Researcher: How does a small helical protein hold on to a surface where exposed hydrocarbon side chains lie among lysines, arginine and acidic groups? That is the problem posed by this site on a bacterial cytidine deaminase.

The target sequence is: MEKQYIKLLNAAKEAAENSYSPYSKFAVGAAVLTKKGKIYKGANIENASYSLTSCAERNALYNAVSDGAKDIAAVAVWTRRGETFPCGACRQVILELAANADVIVNKKSGGIIIINIADLLPCAFTK

The starting 65-residue minibinder is: GVRERYRGMKPEDIAFDILVRLFEQPEVNDATIEASANDLRELGFSEEQVDEFVEDVRLLLARSQ

Computed backbone of the complex, before any changes:
């Protein structure tokens, strides 16, 4: 389990390289792990009209579901700053598509944090 | 060496890459953890930073009982 979660978070780090974030300058990578062991990546893609911005977690989840994945076990999120938890909109998407998933985020120290989506508190946009 | 591998990288990226490499190994045990800790020391990480890394690894291993 821990080996898979480290691998997943590294995939999320790789995905962040494909971020389109010219407005915030804040790259986010995400990766989704299915129970069958398949990994799907996503990066945040911003738009000048912020309602059209798509978060990394959403893009990774939509890639997985569009490819036919049914059993999502974990969602990893990587940022350079670390400790970046899904925002309210992205949490809602995770709850919809992966209701029992573990959420994995990198620490600023280089370690990891694992929290089940059911235990994750709402992320305020004022952060 | 290890210095050349991480030239130009930020400390948080270095620490995470060392974690990734540790867990890519066939086994994670006291010997492989100490080797990773020594890599961090060679790269200039403080003993407090090395201790945090080692504790994070041991907590991860404890979760998998």
């Amino acid at each position: 389990m821990e080996k898979q979660y480290i691998k997943l978070l590294n995939a999320a780090k790789e995905a962040a390289e494909n971020s389109y974030s010219p407005y915030s300058k804040f790259a986010v990578g995400a990766a989704v792990l299915t129970k069958k062991g398949k990994i799907y990546k996503g990066a945040n893609i911003e738009n000048a009209s912020y309602s059209l911005t798509s978060c990394a977690e959403r893009n990774a989840l939509y890639n997985a579901v569009s490819d036919g994945a049914k059993d999502i076990a974990a969602v990893a999120v990587w940022t350079r700053r670390g400790e970046t938890f899904p925002c309210g909109a992205c949490r809602q998407v995770i709850l919809e598509l992966a209701a029992n998933a573990d959420v994995i985020v990198n620490k600023k120290s280089g370690g990891i944090i694992i929290i089940n989506i059911a235990d994750l508190l709402p992320c305020a946009f004022t952060k | 060496g290890v210095r050349e591998r991480y030239r130009g990288m930020k400390p948080e990226d270095i620490a995470f890459d060392i974690l990734v490499r540790l867990f890519e190994q066939p086994e994670v045990n006291d010997a492989t953890i100490e080797a990773s800790a020594n890599d961090l020391r060679e790269l200039g990480f403080s003993e407090e930073q090395v201790d945090e890394f080692v504790e994070d690894v041991r907590l991860l291993l404890a979760r998998s009982q």

Modeller: All the structures and outcomes here come from computation, and none from experiment. The binder's second helix lies against the target's Ile6, Leu9, Asn10 and Lys13, also helical. Its fourth helix meets the target's strand residues Lys107, Ile112 and Ile114.

Researcher: The first round is F16Y. The binder's Phe16, in helix 2, rests against the target's Leu9, Asn10, Lys13 and Gly110. What does an added hydroxyl do?

Modeller: The modelled interface deteriorates sharply, and no reliable binding arrangement emerges. The hydroxyl may lack room or a hydrogen-bond partner. Phe16 stays.

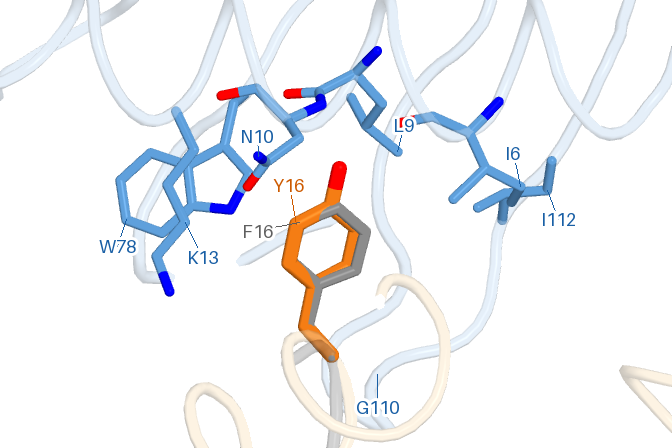
F16Y, overlaid on the earlier pose near the target's Leu9, Asn10, Lys13 and Gly110, with the old side chain gray, the new one orange and target residues blue. The close-ups each come from a single predicted structure, whose polar contacts are dashed; the description keeps to bonds found in a majority of the models.

Researcher: What about F23S? Further along that helix, Phe23 covers the target's Glu2, Lys3 and Ile6.

Modeller: It comes out ahead in the prediction and becomes the current lead. Ser23 keeps only the target's Ile6, and the binder's Gln25 loses its backbone hydrogen bond to Lys3. However, the binder's Val28 and Leu60 now reach the target's Met1, and its Arg63 pairs with Glu2. Removing the ring probably lets the start of the target chain settle against the binder.

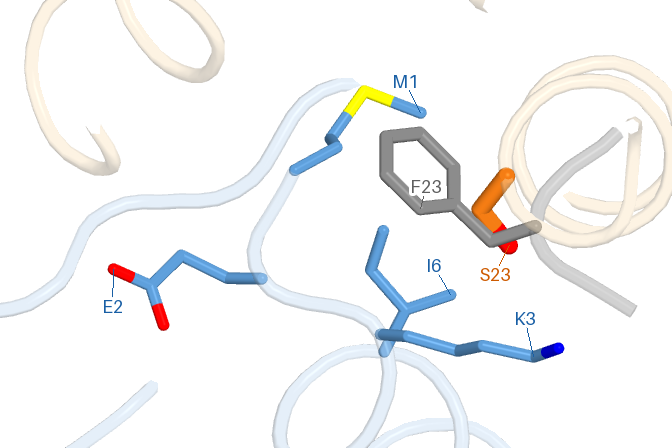
F23S beside the target's Met1, Glu2, Lys3 and Ile6.

Researcher: Then F16L. In the current lead, Phe16 contacts the target's Ile6, Leu9, Asn10 and Lys13.

Modeller: This is expected to hurt badly, so it is dropped. Leu16 retains Asn10 and Lys13 but loses Ile6 and Leu9, and the binder's Asp56 loses a hydrogen bond to the target's Ser109. In this design, the ring seems to supply nonpolar contact that leucine cannot replace.

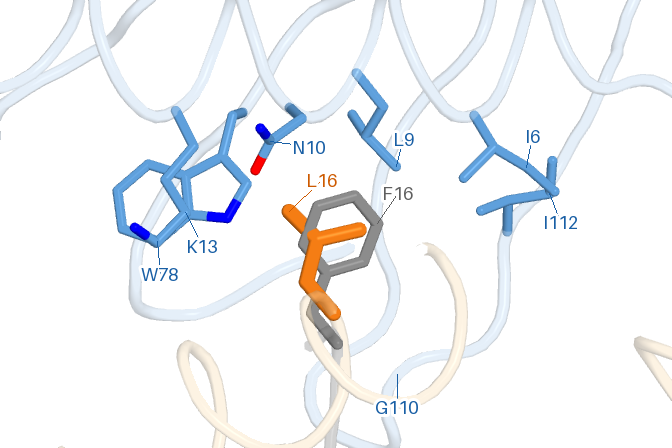
F16L among the target's Ile6, Leu9, Asn10 and Lys13.

Researcher: How does S23M fare, where serine touches the target's Ile6?

Modeller: It falls far behind in the prediction, with no dependable placement of the binder. Methionine may refill the space that removing phenylalanine opens. Serine remains.

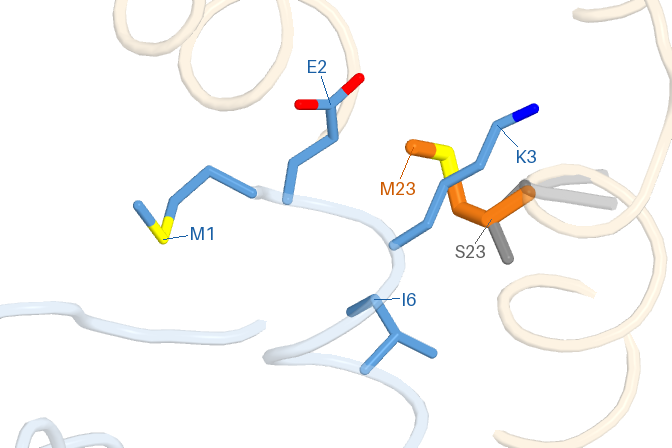
S23M near the target's Met1, Glu2, Lys3 and Ile6.

Researcher: And L19F? Leu19, also in helix 2, leans on the target's Ile6.

Modeller: That is predicted to be deleterious and is not kept. Phe19 holds Ile6 and adds the target's Met1, Gly110 and Gly111, while the binder's Glu12 switches its salt bridge from Arg80 to Lys108. The ring may shift the helix, so touching more need not mean fitting better.

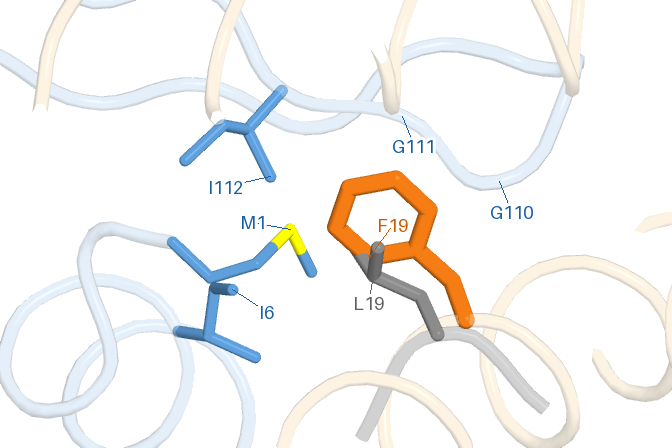
L19F with the target's Met1, Ile6, Gly110 and Gly111.

Researcher: In helix 4, Leu60 sits against the target's Met1 and Ile112. What happens with L60F?

Modeller: The change is predicted to be very harmful, leaving the docking uncertain. A rigid ring is plausibly too bulky between those side chains, and leucine stays.

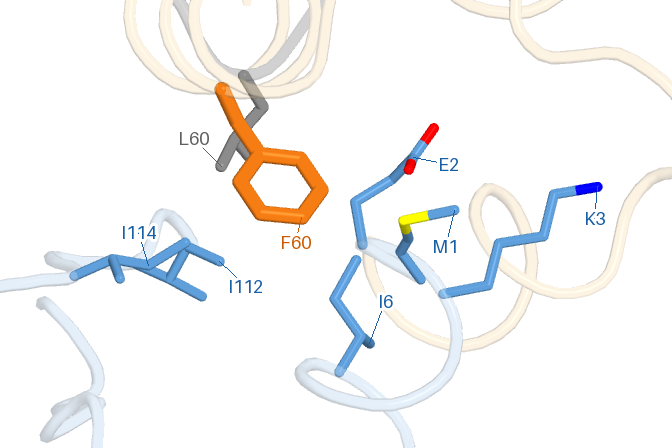
L60F near the target's Met1, Ile6, Ile112 and Ile114.

Researcher: E24R reverses a charge in helix 2, where Glu24 only grazes the target's Lys3. Does that matter?

Modeller: It is expected to hurt greatly, and is discarded. No trustworthy complex appears. Arginine could repel Lys3 where glutamate attracts it, though so faint a contact hardly explains so large an effect.

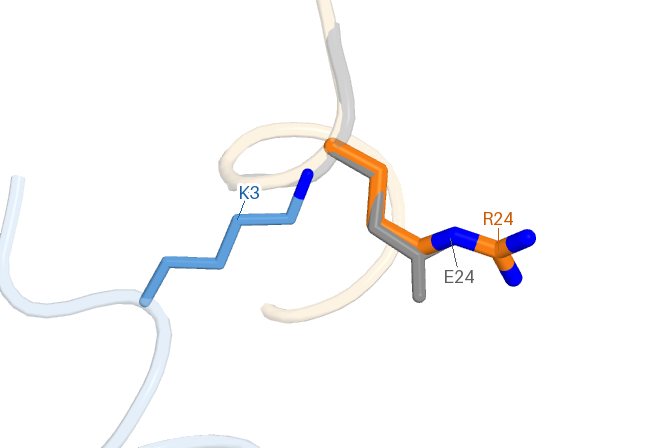
E24R, overlaid on the earlier pose beside the target's Lys3.

Researcher: L19Q puts an amide where leucine meets the target's Ile6. What is the result?

Modeller: The modelled interface deteriorates severely, with no convincing pose, so Leu19 remains. Isoleucine's side chain offers no hydrogen bonds, and covering an amide there probably costs hydration for little return.

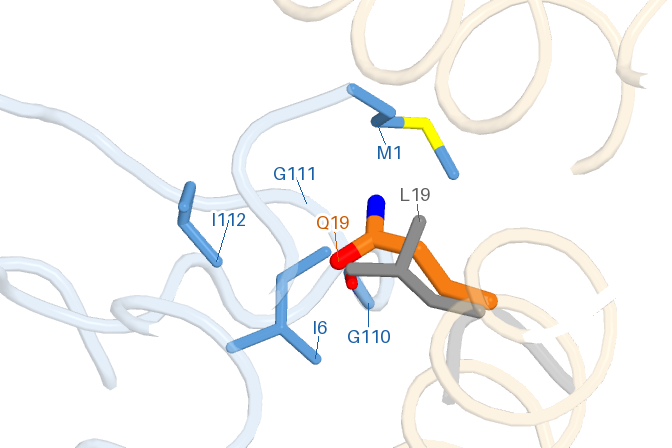
L19Q, overlaid on the earlier pose near the target's Met1, Ile6 and Ile112.

Researcher: And L19A, which shortens that same leucine next to the target's Ile6?

Modeller: Alanine also comes out far behind in the prediction and is rejected. The binder finds no well-defined position, presumably because a methyl group leaves a gap. Both size and nonpolar character seem to matter here.

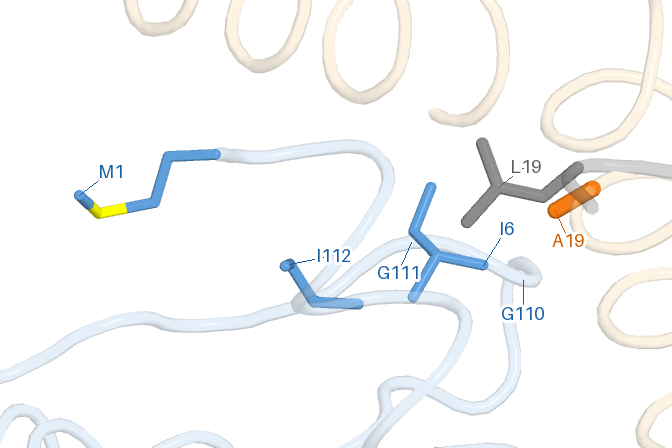
L19A near the target's Met1, Ile6 and Ile112.

Researcher: What does F16K do? It replaces the ring lying on the target's Ile6, Leu9, Asn10 and Lys13.

Modeller: It is predicted to be strongly deleterious, and the current lead stands. The pose is unresolved, but a positive charge between nonpolar side chains and the target's Lys13 is likely to be poorly accommodated.

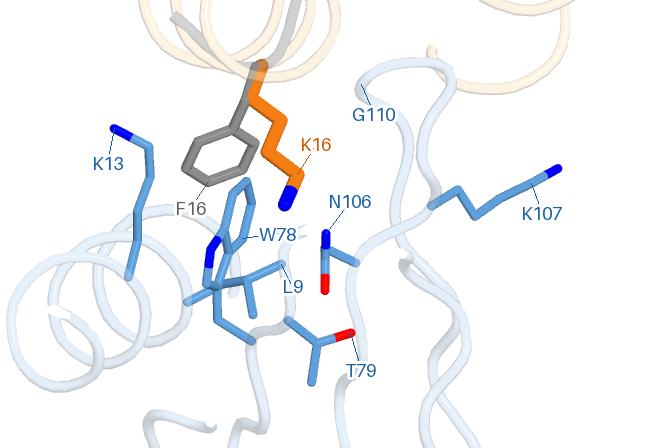
F16K, overlaid on the earlier pose near the target's Leu9, Lys13, Trp78 and Lys107.

Researcher: Now A15F. Ala15, in helix 2, just brushes the target's Ser109 and Gly110.

Modeller: The modelled interface improves, making F23S + A15F the current lead. Phe15 lies across the target's Ser109, Gly110 and Gly111. Glycines leave their backbone exposed, which probably gives the ring a flat surface to cover. The binder's Phe16 also reaches Gly110, and its Ser23 and Gln25 gain backbone hydrogen bonds to the target's Lys3, although some packing against Arg80 and Lys13 goes.

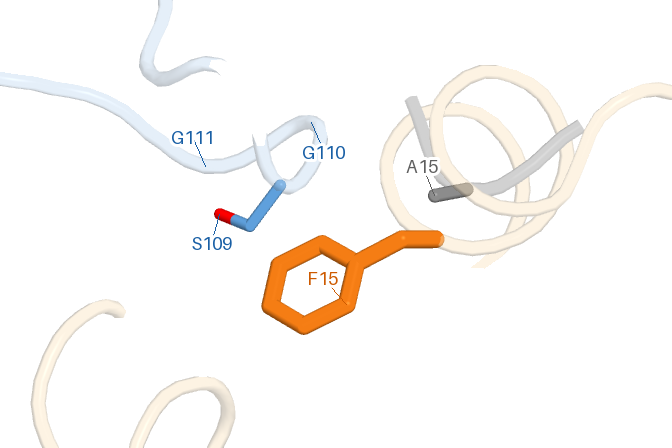
A15F alongside the target's Ser109, Gly110 and Gly111.

Researcher: How does L60F do in this design? Leu60 now contacts the target's Met1, Ile6 and Ile112, and shares a main-chain hydrogen bond with Glu2.

Modeller: Again it is expected to hurt badly, and is not adopted. Phe60 touches the target's Ile112 and Ile114, giving up Met1, Ile6 and the bond to Glu2. The binder's Asp56 also loses its hydrogen bond to the Ile112 backbone. Leucine appears better shaped to join the start of the target chain to the strand.

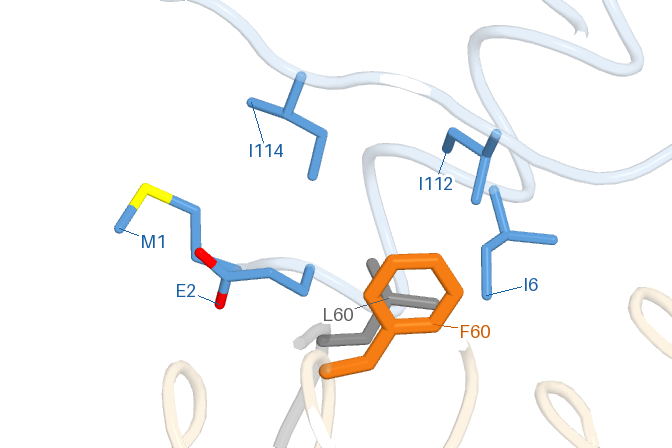
L60F with the target's Met1, Glu2, Ile6, Ile112 and Ile114.

Researcher: Its neighbour Leu61 rests on the target's Met1. What about L61A?

Modeller: That is predicted to be neutral, so the current lead is unchanged. Ala61 only skims the target's Met1 and Glu2, and a few contacts shift elsewhere. The leucine's contact with Met1 apparently contributes little.

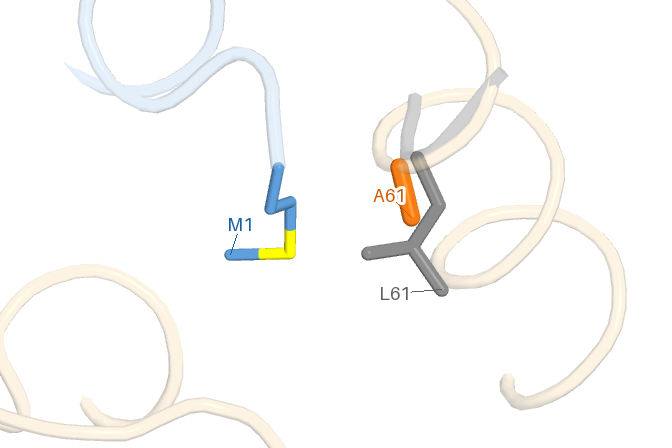
L61A beside the target's Met1.

Researcher: Consider S23V. Ser23 currently has a backbone hydrogen bond to the target's Lys3.

Modeller: Valine comes out behind in the prediction, and serine stays. Val23 touches the target's Ile6, but the binder's Leu60 and Leu61 both lose Met1, and the main-chain bond from Leu60 to Glu2 disappears. As with phenylalanine and methionine, extra bulk seems to crowd the start of the target chain.

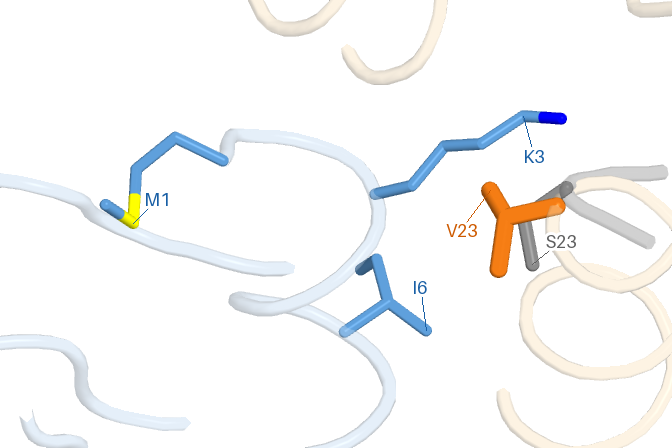
S23V near the target's Met1, Lys3 and Ile6.

Researcher: Val20, in helix 2, also meets the target's Ile6. What comes of V20Q?

Modeller: It is predicted to be harmful and is set aside. Gln20 still contacts Ile6, and the binder's Leu59 gains the target's Ile114, but Ser23 and Gln25 lose their backbone hydrogen bonds to the target's Lys3. A longer, polar side chain may suit the isoleucine less well than compact valine does.

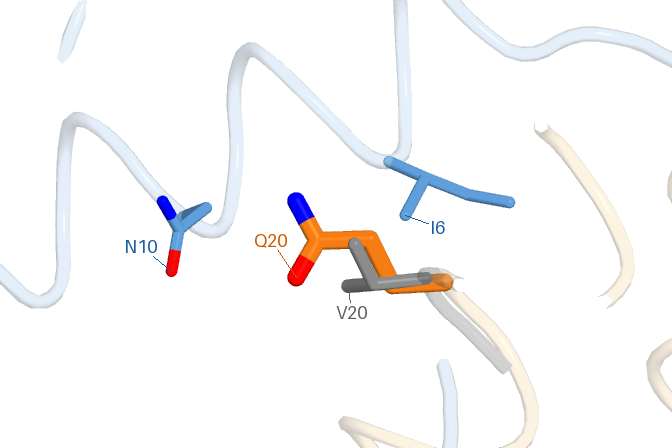
V20Q next to the target's Ile6 and Asn10.

Researcher: What about L19F with Phe15 present? Leu19 still sits on the target's Ile6.

Modeller: The modelled interface deteriorates here too, so leucine is retained. Phe19 reaches the target's Ile6, Gly111 and Ile112, while the binder's Phe16 loses Ile6 and its Asp56 loses Ile112. The ring seems to win contacts at its neighbours' expense.

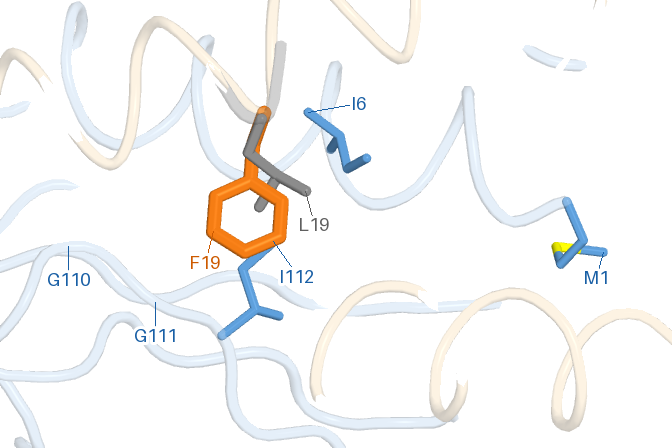
L19F among the target's Ile6, Gly111 and Ile112.

Researcher: Q25R changes a loop residue that has a backbone hydrogen bond to the target's Lys3. What follows?

Modeller: It is predicted to be harmless, but brings no gain and is not carried forward. Arg25 keeps the same bond, which probably depends little on the side chain.

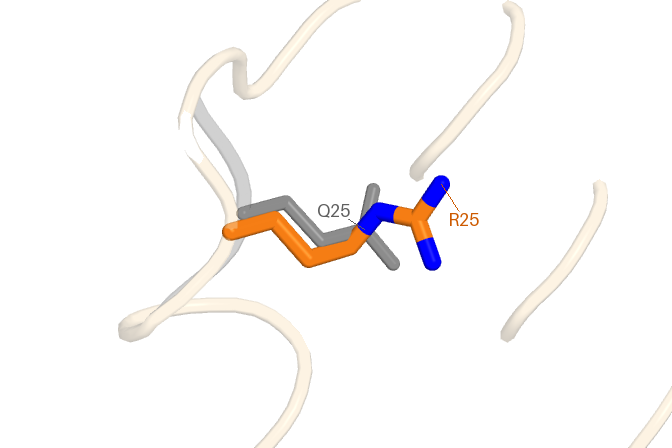
Q25R in the binder's loop, with no target residue close enough to be drawn.

Researcher: And F16L in the current lead? Phe16 here contacts the target's Ile6, Leu9, Asn10 and Gly110.

Modeller: This time it is predicted to be beneficial, and it is kept. Leu16 only lightly touches the target's Leu9, Asn10, Lys13 and Gly110. The binder's Asp13, Val20 and Ser23 gain packing on the target's Lys13, Asn10 and Lys3 respectively, while the backbone hydrogen bonds to Lys3 are lost. The contacts do not fully explain the reversal, but A15F is the only difference from the earlier attempt. With Phe15 providing an anchor, a smaller neighbour may let the helix seat better.

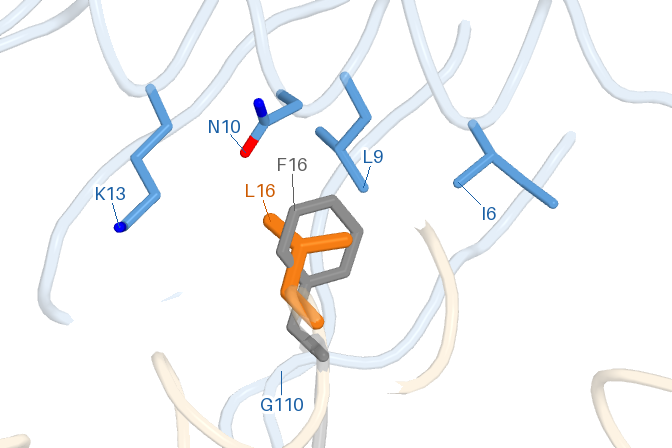
F16L with the target's Ile6, Leu9, Asn10, Lys13 and Gly110.

Researcher: Which design is best overall?

Modeller: F23S + A15F + F16L comes out far ahead of the start in the prediction, with a confidently modelled interface.

Its sequence is: GVRERYRGMKPEDIFLDILVRLSEQPEVNDATIEASANDLRELGFSEEQVDEFVEDVRLLLARSQ

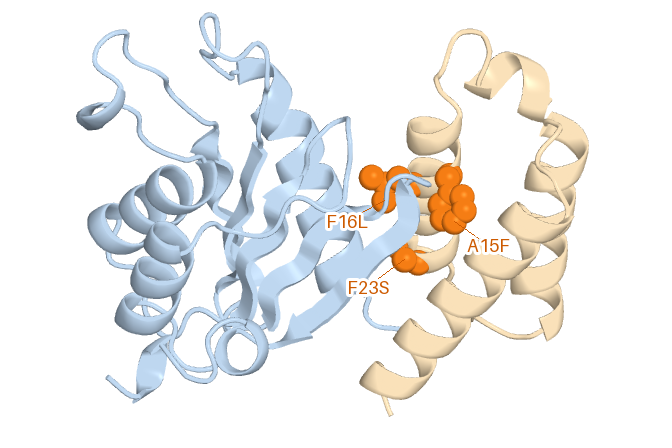
The final complex, with the target pale blue, the binder pale orange and the side chains that differ from the start shown as orange spheres.

Researcher: What does this target want from a binder?

Modeller: The predictions favor a closely fitted nonpolar core: the binder's Leu19 and Val20 on the target's Ile6, and its Leu60 spanning Met1, Ile6 and Ile112. They favor an aromatic ring at binder position 15, over the target's Ser109 to Gly111, and a small serine at 23. Binder position 16 does best with leucine when Phe15 is present, and with phenylalanine when it is absent. Positions 25 and 61 tolerate the changes tried.

Around the core, the binder's Glu12 and Asp13 pair with the target's Arg80, Glu52 and Asp56 with Lys107, and Arg63 with Asp102, although no round tests these pairs directly. The predictions argue against rings at binder positions 19 and 60, alanine at 19, glutamine at 19 or 20, tyrosine or lysine at 16, bulk at 23 and arginine at 24.